# Substitutions in a nanobody modeled against a bacterial luciferase-like domain

The surface this nanobody covered on its target, a bacterial luciferase-like domain-containing protein, combined a short strand, charged helical faces and the loops beside them. Because all structures and outcomes were computed rather than measured, every effect on binding should be read as a prediction.

Target sequence: MEQLGKTTRPIGIHSPGFVATTDAEAQETLWPHYQTMFGRLGRERGWLPTTKDRYLEEIHHGSLYVGSPETVAKKIATTMRDLKIQRFDMKYSTGPVPHQALLTCIQLYGEKVIPMVHELLKA

Starting nanobody: EVQLVESGGGLVQAGGSLGLSCSASGLIFAIYDMGWYRQAPGKQREFVARIFRYGTAEYADTVKGRFTISRDNAKNTVYLQMNSLKPEDTAVYYCSSARILDPDYWGQGTLVTVSS

In silico complex, binder last:
């Protein structure tokens, strides 16, 4: 809950994502877990079943930050610039992603994605 | 505080048309998928249409071809154009917003009555 009327907090968002060495690896690793989690959400709301094509649209044009460090950093920087926000947090612990893949994602995010975003926002 | 406010409901004859709008405030509209649901008396609320943040739309089979959802991110507004209305379309229509990691937000609804 935000503090009301006392201080200004940085405006930020958090979004689901996943980072791997390549775009293809990230997309394939996350897909079955995305399908399970968000398929249930859609059924509860009466939406059409999710498809691989819809998943890729979310990655390319929507709210999923999935790919190589370069791909993810570019998307985050674009998001932050276009929306004029000061903070972005990735939620990468979605479903039963293999533990080693999750650890690699965390390492790549901290070591490569975050520094790249900072450099991209300097331009 | 997030607010979704529907407008445009009313009484219309079968075969007619009606346009609904929903104004959003208190959220970064451009990152939300938006939707319309409806609830007739004594029935469960049902999905009508949704529009993704990137502009693709989906419709329930019962309204496909007759209803069109659209959005204007500059005005923080989502629209539902309803054509070829039938008495079965009579319901309270609710605007909704959805984002994976956020709560769903709902408007208070606008009544649409389609007379025979």
């Amino acid at each position: 809950m935000e503090q009301l009327g006392k201080t200004t907090r940085p405006i930020g968002i958090h979004s689901p994502g996943f980072v791997a060495t390549t775009d293809a690896e990230a997309q394939e690793t996350l897909w079955p877990h995305y399908q399970t989690m968000f398929g249930r959400l859609g059924r509860e709301r009466g939406w059409l079943p999710t498809t691989k094509d819809r998943y890729l649209e979310e990655i390319h044009h929507g709210s999923l930050y999935v790919g190589s460090p370069e791909t993810v950093a570019k998307k985050i920087a674009t998001t932050m610039r276009d929306l004029k926000i000061q903070r972005f947090d990735m939620k990468y612990s979605t479903g039963p992603v293999p533990h080693q893949a999750l650890l690699t994602c965390i390492q790549l995010y901290g070591e490569k994605v975050i520094p790249m975003v900072h450099e991209l926002l300097k331009a | 505080e997030v607010q979704l406010v529907e407008s445009g409901g009313g009484l219309v004859q079968a075969g007619g048309s009606l346009g609904l709008s929903c104004s959003a405030s208190g959220l970064i509209f451009a990152i939300y998928d938006m939707g319309w649901y409806r609830q007739a008396p004594g029935k469960q609320r049902e999905f009508v249409a949704r529009i993704f943040r990137y502009g693709t739309a989906e419709y329930a089979d019962t309204v496909k071809g007759r209803f069109t959802i659209s959005r204007d991110n500059a005005k923080n507004t989502v629209y539902l154009q309803m054509n070829s209305l039938k008495p079965e379309d009579t319901a309270v229509y609710y605007c909704s917003s959805a984002r994976i990691l956020d709560p769903d937000y709902w408007g208070q609804g606008t009544l649409v009555t389609v007379s025979s």

Residues are numbered sequentially along each chain, without an antibody numbering scheme. In the starting model, CDR1 lay against target Ile13 and Leu83, and CDR2 covered the target from Arg54 to Ser63. CDR3 ran along target His14 to Pro16, while framework residues met target Arg45 to Trp47. Each variant was compared with its parent, the best design at that point.

## 1. F52D

Binder Phe52, in CDR2, packed against target Arg54. The F52D variant was scored as highly detrimental to predicted binding and was dropped.

No reliable pose emerged. Aspartate might have paired with the arginine, but it removed a broad packing surface and probably added unwelcome charge near target Glu58.

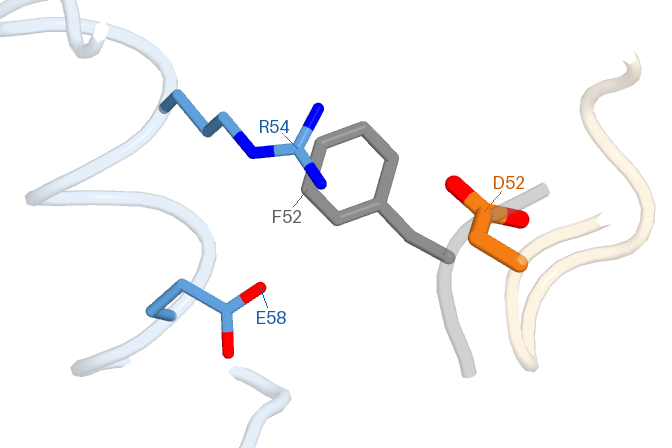
F52D beside target Arg54 and Glu58, with the old side chain in gray, the new one in orange and target residues in blue. Only one of the repeated predictions is pictured each time, with dashes for its possible hydrogen bonds; the discussion ignores those that don't recur across predictions.

## 2. R53Q

Binder Arg53, in CDR2, rested on target Gly62 and hydrogen-bonded to target Ser63. The takeaway for R53Q was that predicted binding improved, and this variant became the parent.

Glutamine kept those contacts and added a hydrogen bond to the Ser63 backbone, while binder Arg99 gained one to the same serine. A shorter, neutral amide, able to donate and accept hydrogen bonds, seemed to fit this loop better.

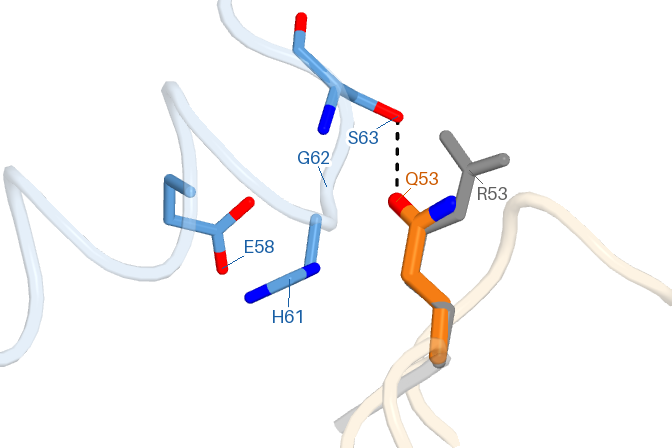
R53Q with target Glu58, His61, Gly62 and Ser63.

## 3. T56Y

Binder Thr56, in CDR2, had no persistent contact with the target. Relative to the parent, T56Y was predicted to bind worse, so threonine stayed.

Tyrosine did not engage the target either. Binder Arg50 and Glu58 gained packing on target Trp47 and Leu48, respectively, which left the decline unexplained.

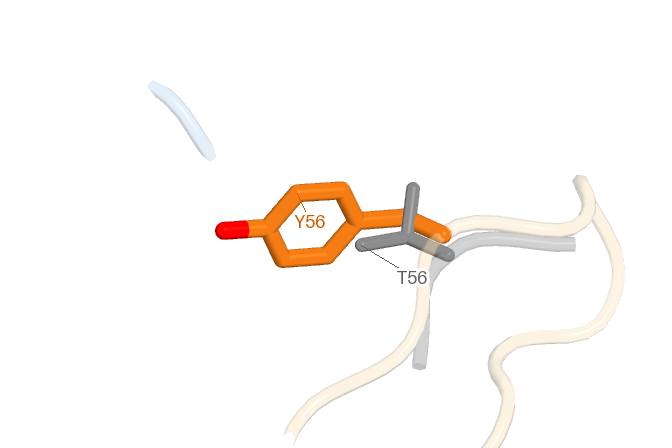
T56Y, with no target residue near enough to be drawn.

## 4. R99H

Binder Arg99, in CDR3, hydrogen-bonded to the target's His14 backbone, Ser15 and Ser63, and through its own backbone to target Arg45. R99H was unfavorable for modeled binding and was set aside.

Histidine only grazed target His14, Pro16 and Arg45. Framework contacts increased, but binder Ile28 and Ile100 lost packing. The ring probably lacked the reach and hydrogen-bond donors to bridge the target's strand and Ser63 loop.

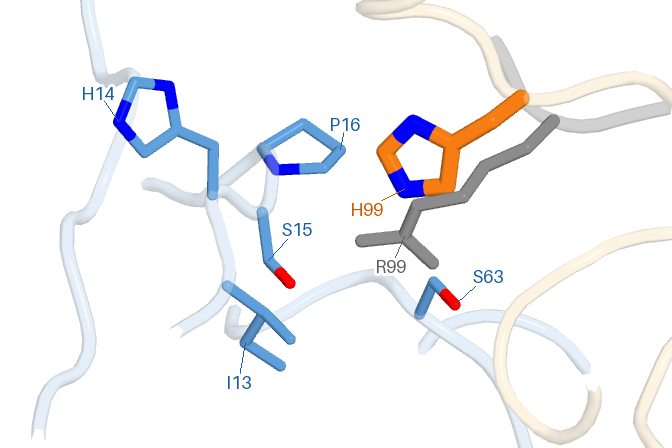
R99H with target Ile13, His14, Ser15, Pro16 and Ser63.

## 5. R50S

Binder Arg50, in CDR2, brushed target Gly46, Trp47 and Leu48. Bearing R50S, the binder was predicted to bind with about the same strength, and the parent was kept.

Serine made no lasting contact, suggesting that the arginine's light touch had contributed little.

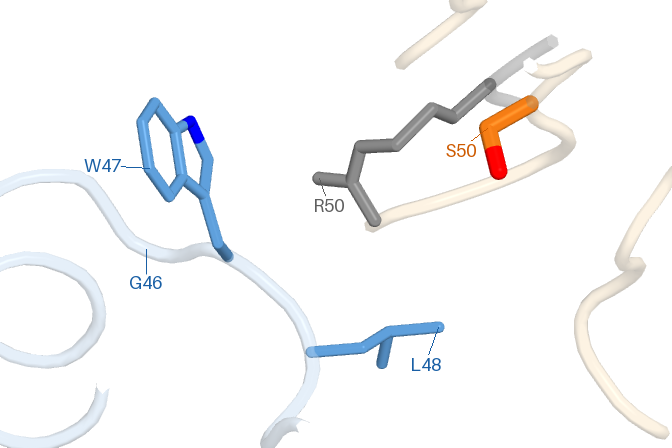
R50S with target Gly46, Trp47 and Leu48.

## 6. F52D with Gln53 present

In the R53Q parent, binder Phe52 still lay against target Arg54. This F52D variant was expected to bind far less tightly than the parent and was discarded.

Again no pose could be trusted. The same result with either neighbor at position 53 pointed to the loss of the ring, the added charge, or both.

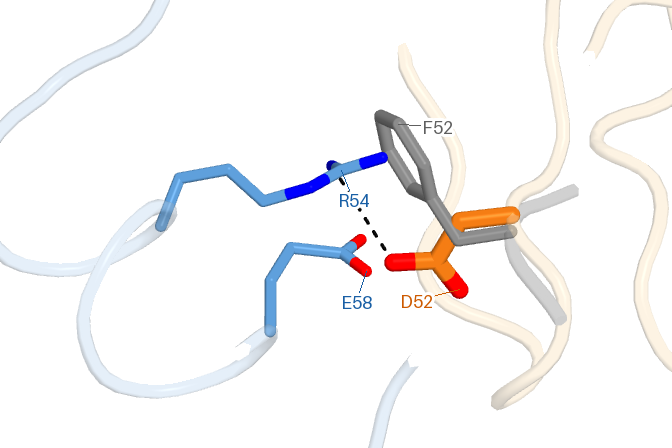
F52D with target Arg54 and Glu58.

## 7. Y54I

Binder Tyr54, in CDR2, packed along target Glu57, Glu58 and His61. The computed verdict on Y54I was detrimental, and tyrosine was retained.

Isoleucine still touched target Glu57 and His61 but not Glu58, and binder Arg99 lost its bond to target Ser63. A short, branched side chain apparently covered this helix less well than a flat ring.

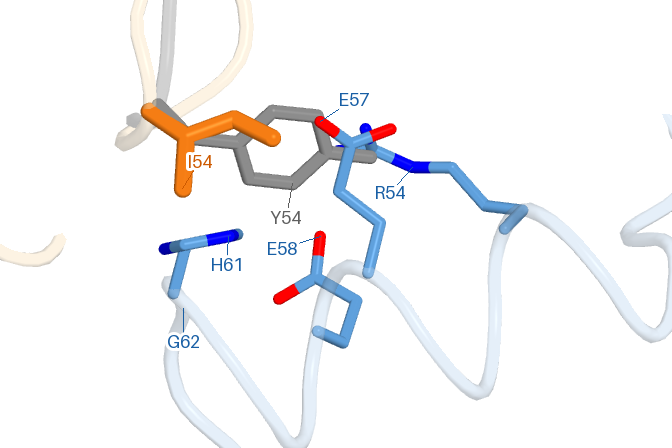
Y54I with target Arg54, Glu57, Glu58, His61 and Gly62.

## 8. R99T

Threonine replaced binder Arg99, which bonded to target His14, Ser15, Ser63 and Arg45. Predicted binding deteriorated with R99T, so the parent stood.

Thr99 made only glancing contact with target Arg45. The framework again gained contacts, but binder Ile100 left target Trp47 and binder Asp102 lost its backbone bond to Arg45. As with histidine, a shorter polar residue seemed unable to span the site.

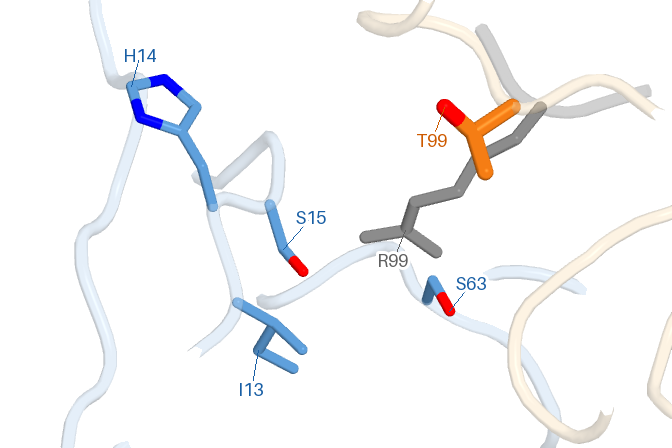
R99T with target Ile13, His14, Ser15 and Ser63.

## 9. Q53Y

Binder Gln53 packed on target Gly62 and bonded to the side chain and backbone of target Ser63. Compared with the parent, Q53Y was predicted to bind far worse and was not kept.

Tyrosine packed on both residues and bonded to their backbones, and some packing appeared elsewhere. However, the bond to the serine side chain vanished, as did the one from binder Arg99 to Ser63. The rigid ring may have disturbed this polar network, though the contacts hardly explained so large a drop.

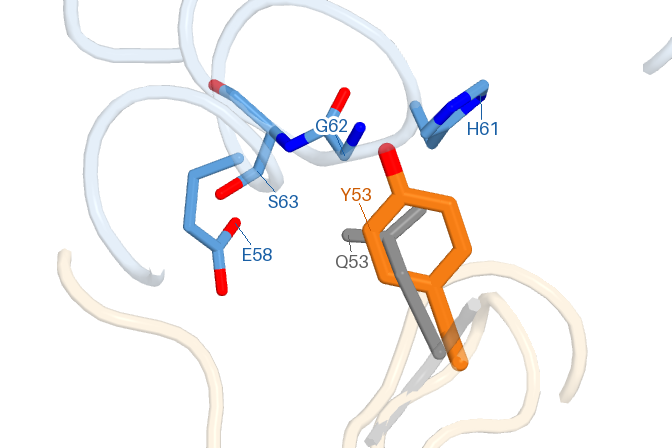
Q53Y with target Glu58, His61, Gly62 and Ser63.

## 10. D102W

Binder Asp102, in CDR3, hydrogen-bonded through its backbone to target Arg45. D102W came out unfavorable for predicted binding, and aspartate remained.

Tryptophan kept that bond and packed on target His14 and Pro16. Despite other gains, binder Leu101 lost target His14 and Ser15, and binder Arg99 lost target Ser63. The indole probably competed with its neighbors for the strand.

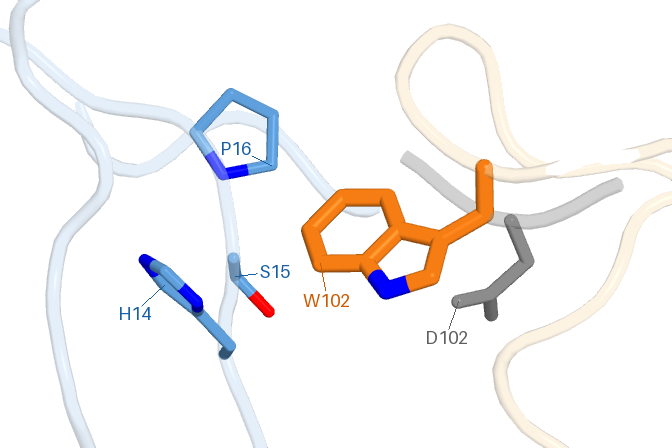
D102W with target His14, Ser15 and Pro16.

## 11. I100P

Binder Ile100, in CDR3, sat against a hydrophobic patch of target Tyr34, Met37, Phe38, Leu41 and Trp47. With I100P, the binder was modeled to bind more strongly, making this variant the new parent.

Proline packed on target Pro16, Phe38 and Ser63. Binder Tyr37 gained a hydrogen bond to target Trp47, and binder Phe47 settled onto target Gly46 and Trp47, although binder Asp102 lost its bond to target Arg45. Proline restricts the backbone and may have held CDR3 in a shape that seated the framework better.

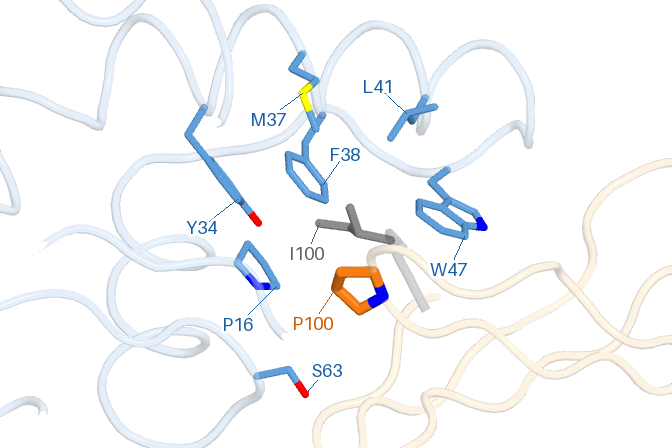
I100P with target Pro16, Tyr34, Met37, Phe38, Leu41, Trp47 and Ser63.

## 12. P100L

Binder Pro100 touched target Pro16, Phe38 and Ser63. The P100L variant was expected to bind less tightly than the parent, so proline was carried forward.

Leucine reached target Pro16, Met37, Leu41 and Trp47, and CDR3 gained contacts with target Arg45, but the framework contacts that came with proline disappeared. Since both isoleucine and leucine trailed proline, loop shape likely mattered more here than hydrophobic bulk.

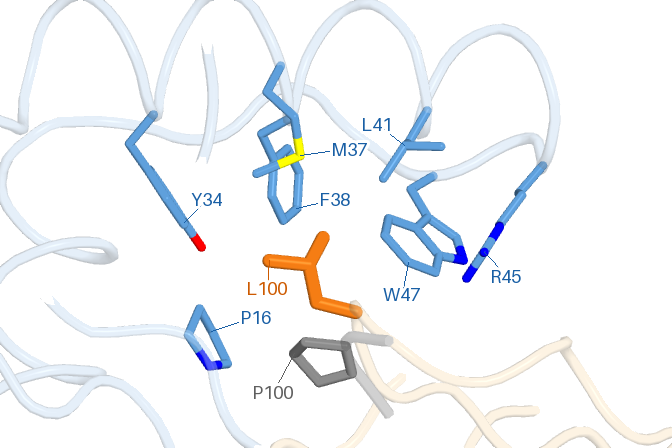
P100L with target Pro16, Tyr34, Met37, Phe38, Leu41, Arg45 and Trp47.

## 13. L101Y

Binder Leu101, in CDR3, packed on target His14, Ser15, Pro16 and Lys91. L101Y was scored as inconsequential for predicted binding, leaving the parent in place.

Tyrosine packed on target Pro16, Met37 and Lys91, bonded to target Thr94, and used its backbone to bond to target His14. These gains perhaps just offset the packing lost on His14 and Ser15, and between binder Pro100 and target Ser63.

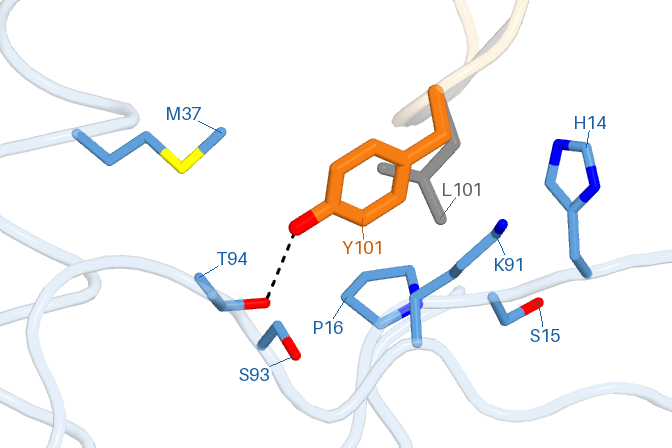
L101Y with target His14, Ser15, Pro16, Met37, Lys91, Ser93 and Thr94.

## 14. I28Q

Binder Ile28, in CDR1, leaned on target Leu83. Predicted binding held roughly steady with I28Q, and isoleucine was kept.

Glutamine preserved the packing and added a hydrogen bond to the Leu83 backbone. That bond may only have repaid the cost of drawing the amide out of water.

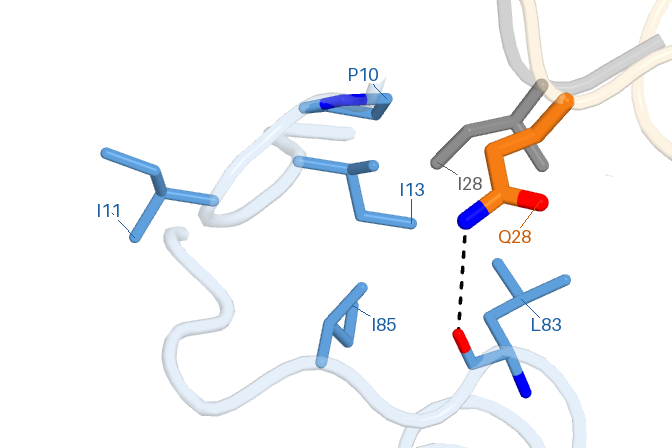
I28Q with target Pro10, Ile11, Ile13, Leu83 and Ile85.

## 15. A98F

Binder Ala98, in CDR3, made no stable target contact in the parent. Relative to that parent, A98F was predicted to bind better and replaced it.

Phenylalanine packed against target Phe38, Arg45 and Trp47. Binder Tyr37 gained a bond to the Arg45 backbone, while binder Pro100 slipped off target Ser63. The ring likely filled space that alanine had left empty among aromatic side chains.

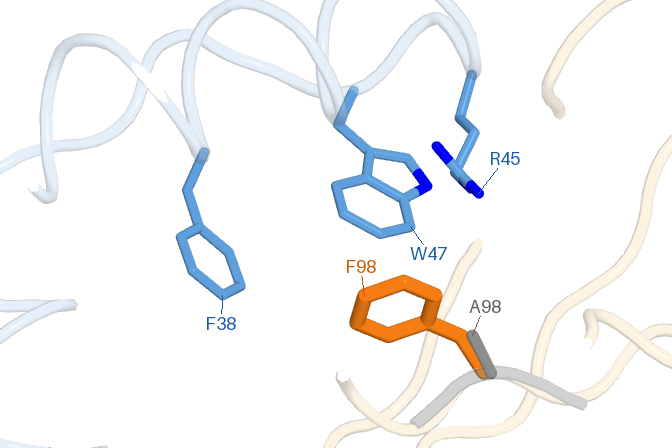
A98F with target Phe38, Arg45 and Trp47.

## 16. Y59I

Binder Tyr59, in CDR2, only skimmed target Leu48. Y59I was about neutral for modeled binding and was not adopted.

Isoleucine had no sustained target contact, consistent with a peripheral position.

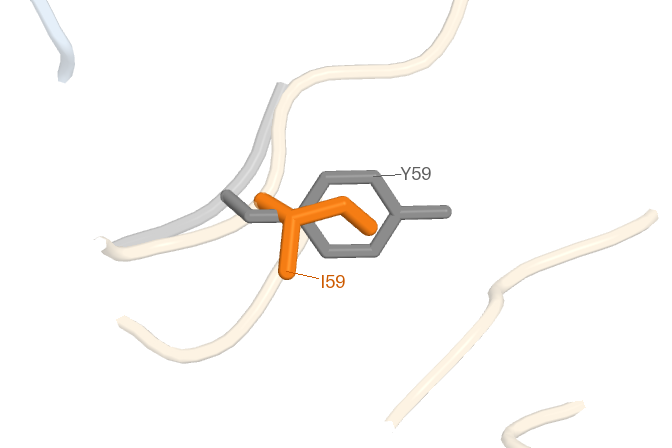
Y59I, with no target residue within drawing distance.

## What the predictions favor on this target

The best design was R53Q/A98F/I100P. It was predicted to bind far better than the starting nanobody, with a confidently modeled interface.

Final nanobody: EVQLVESGGGLVQAGGSLGLSCSASGLIFAIYDMGWYRQAPGKQREFVARIFQYGTAEYADTVKGRFTISRDNAKNTVYLQMNSLKPEDTAVYYCSSFRPLDPDYWGQGTLVTVSS

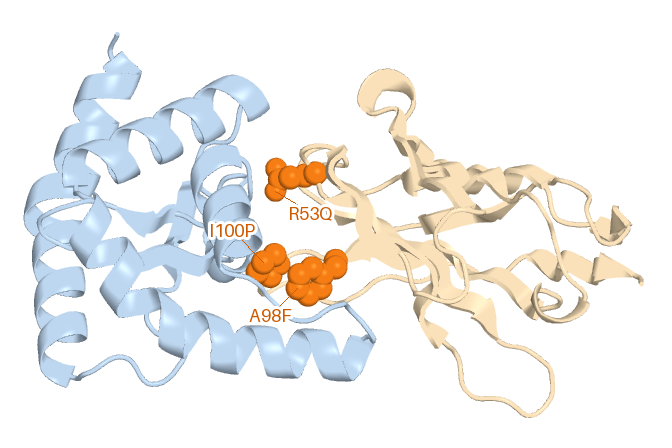
The final complex, with the target in pale blue, the binder in pale orange and the side chains that differ from the start as orange spheres.

In CDR2, the predictions favored aromatic rings at binder positions 52 and 54 against the target's charged helix, and a neutral amide at 53 for target Ser63. In CDR3, they favored phenylalanine at 98 against target Phe38 and Trp47, arginine at 99 linking the strand to Ser63, and compact, rigid proline at 100. Leucine or tyrosine served at 101, and positions 28, 50 and 59 tolerated the substitutions tried.

Binder Tyr37 and Phe47 held the target's Arg45 to Trp47 stretch, while binder Glu58 and Asp104 formed salt bridges with target Arg54 and Arg45, respectively. These positions were never varied.

The models argued most strongly against aspartate at binder position 52 and tyrosine at 53. They also disfavored shorter side chains at 54 and 99, isoleucine or leucine at 100, and bulky aromatics at 56 and 102. Added contacts alone did not ensure better predicted binding, particularly when binder Arg99 lost its hold on target Ser63.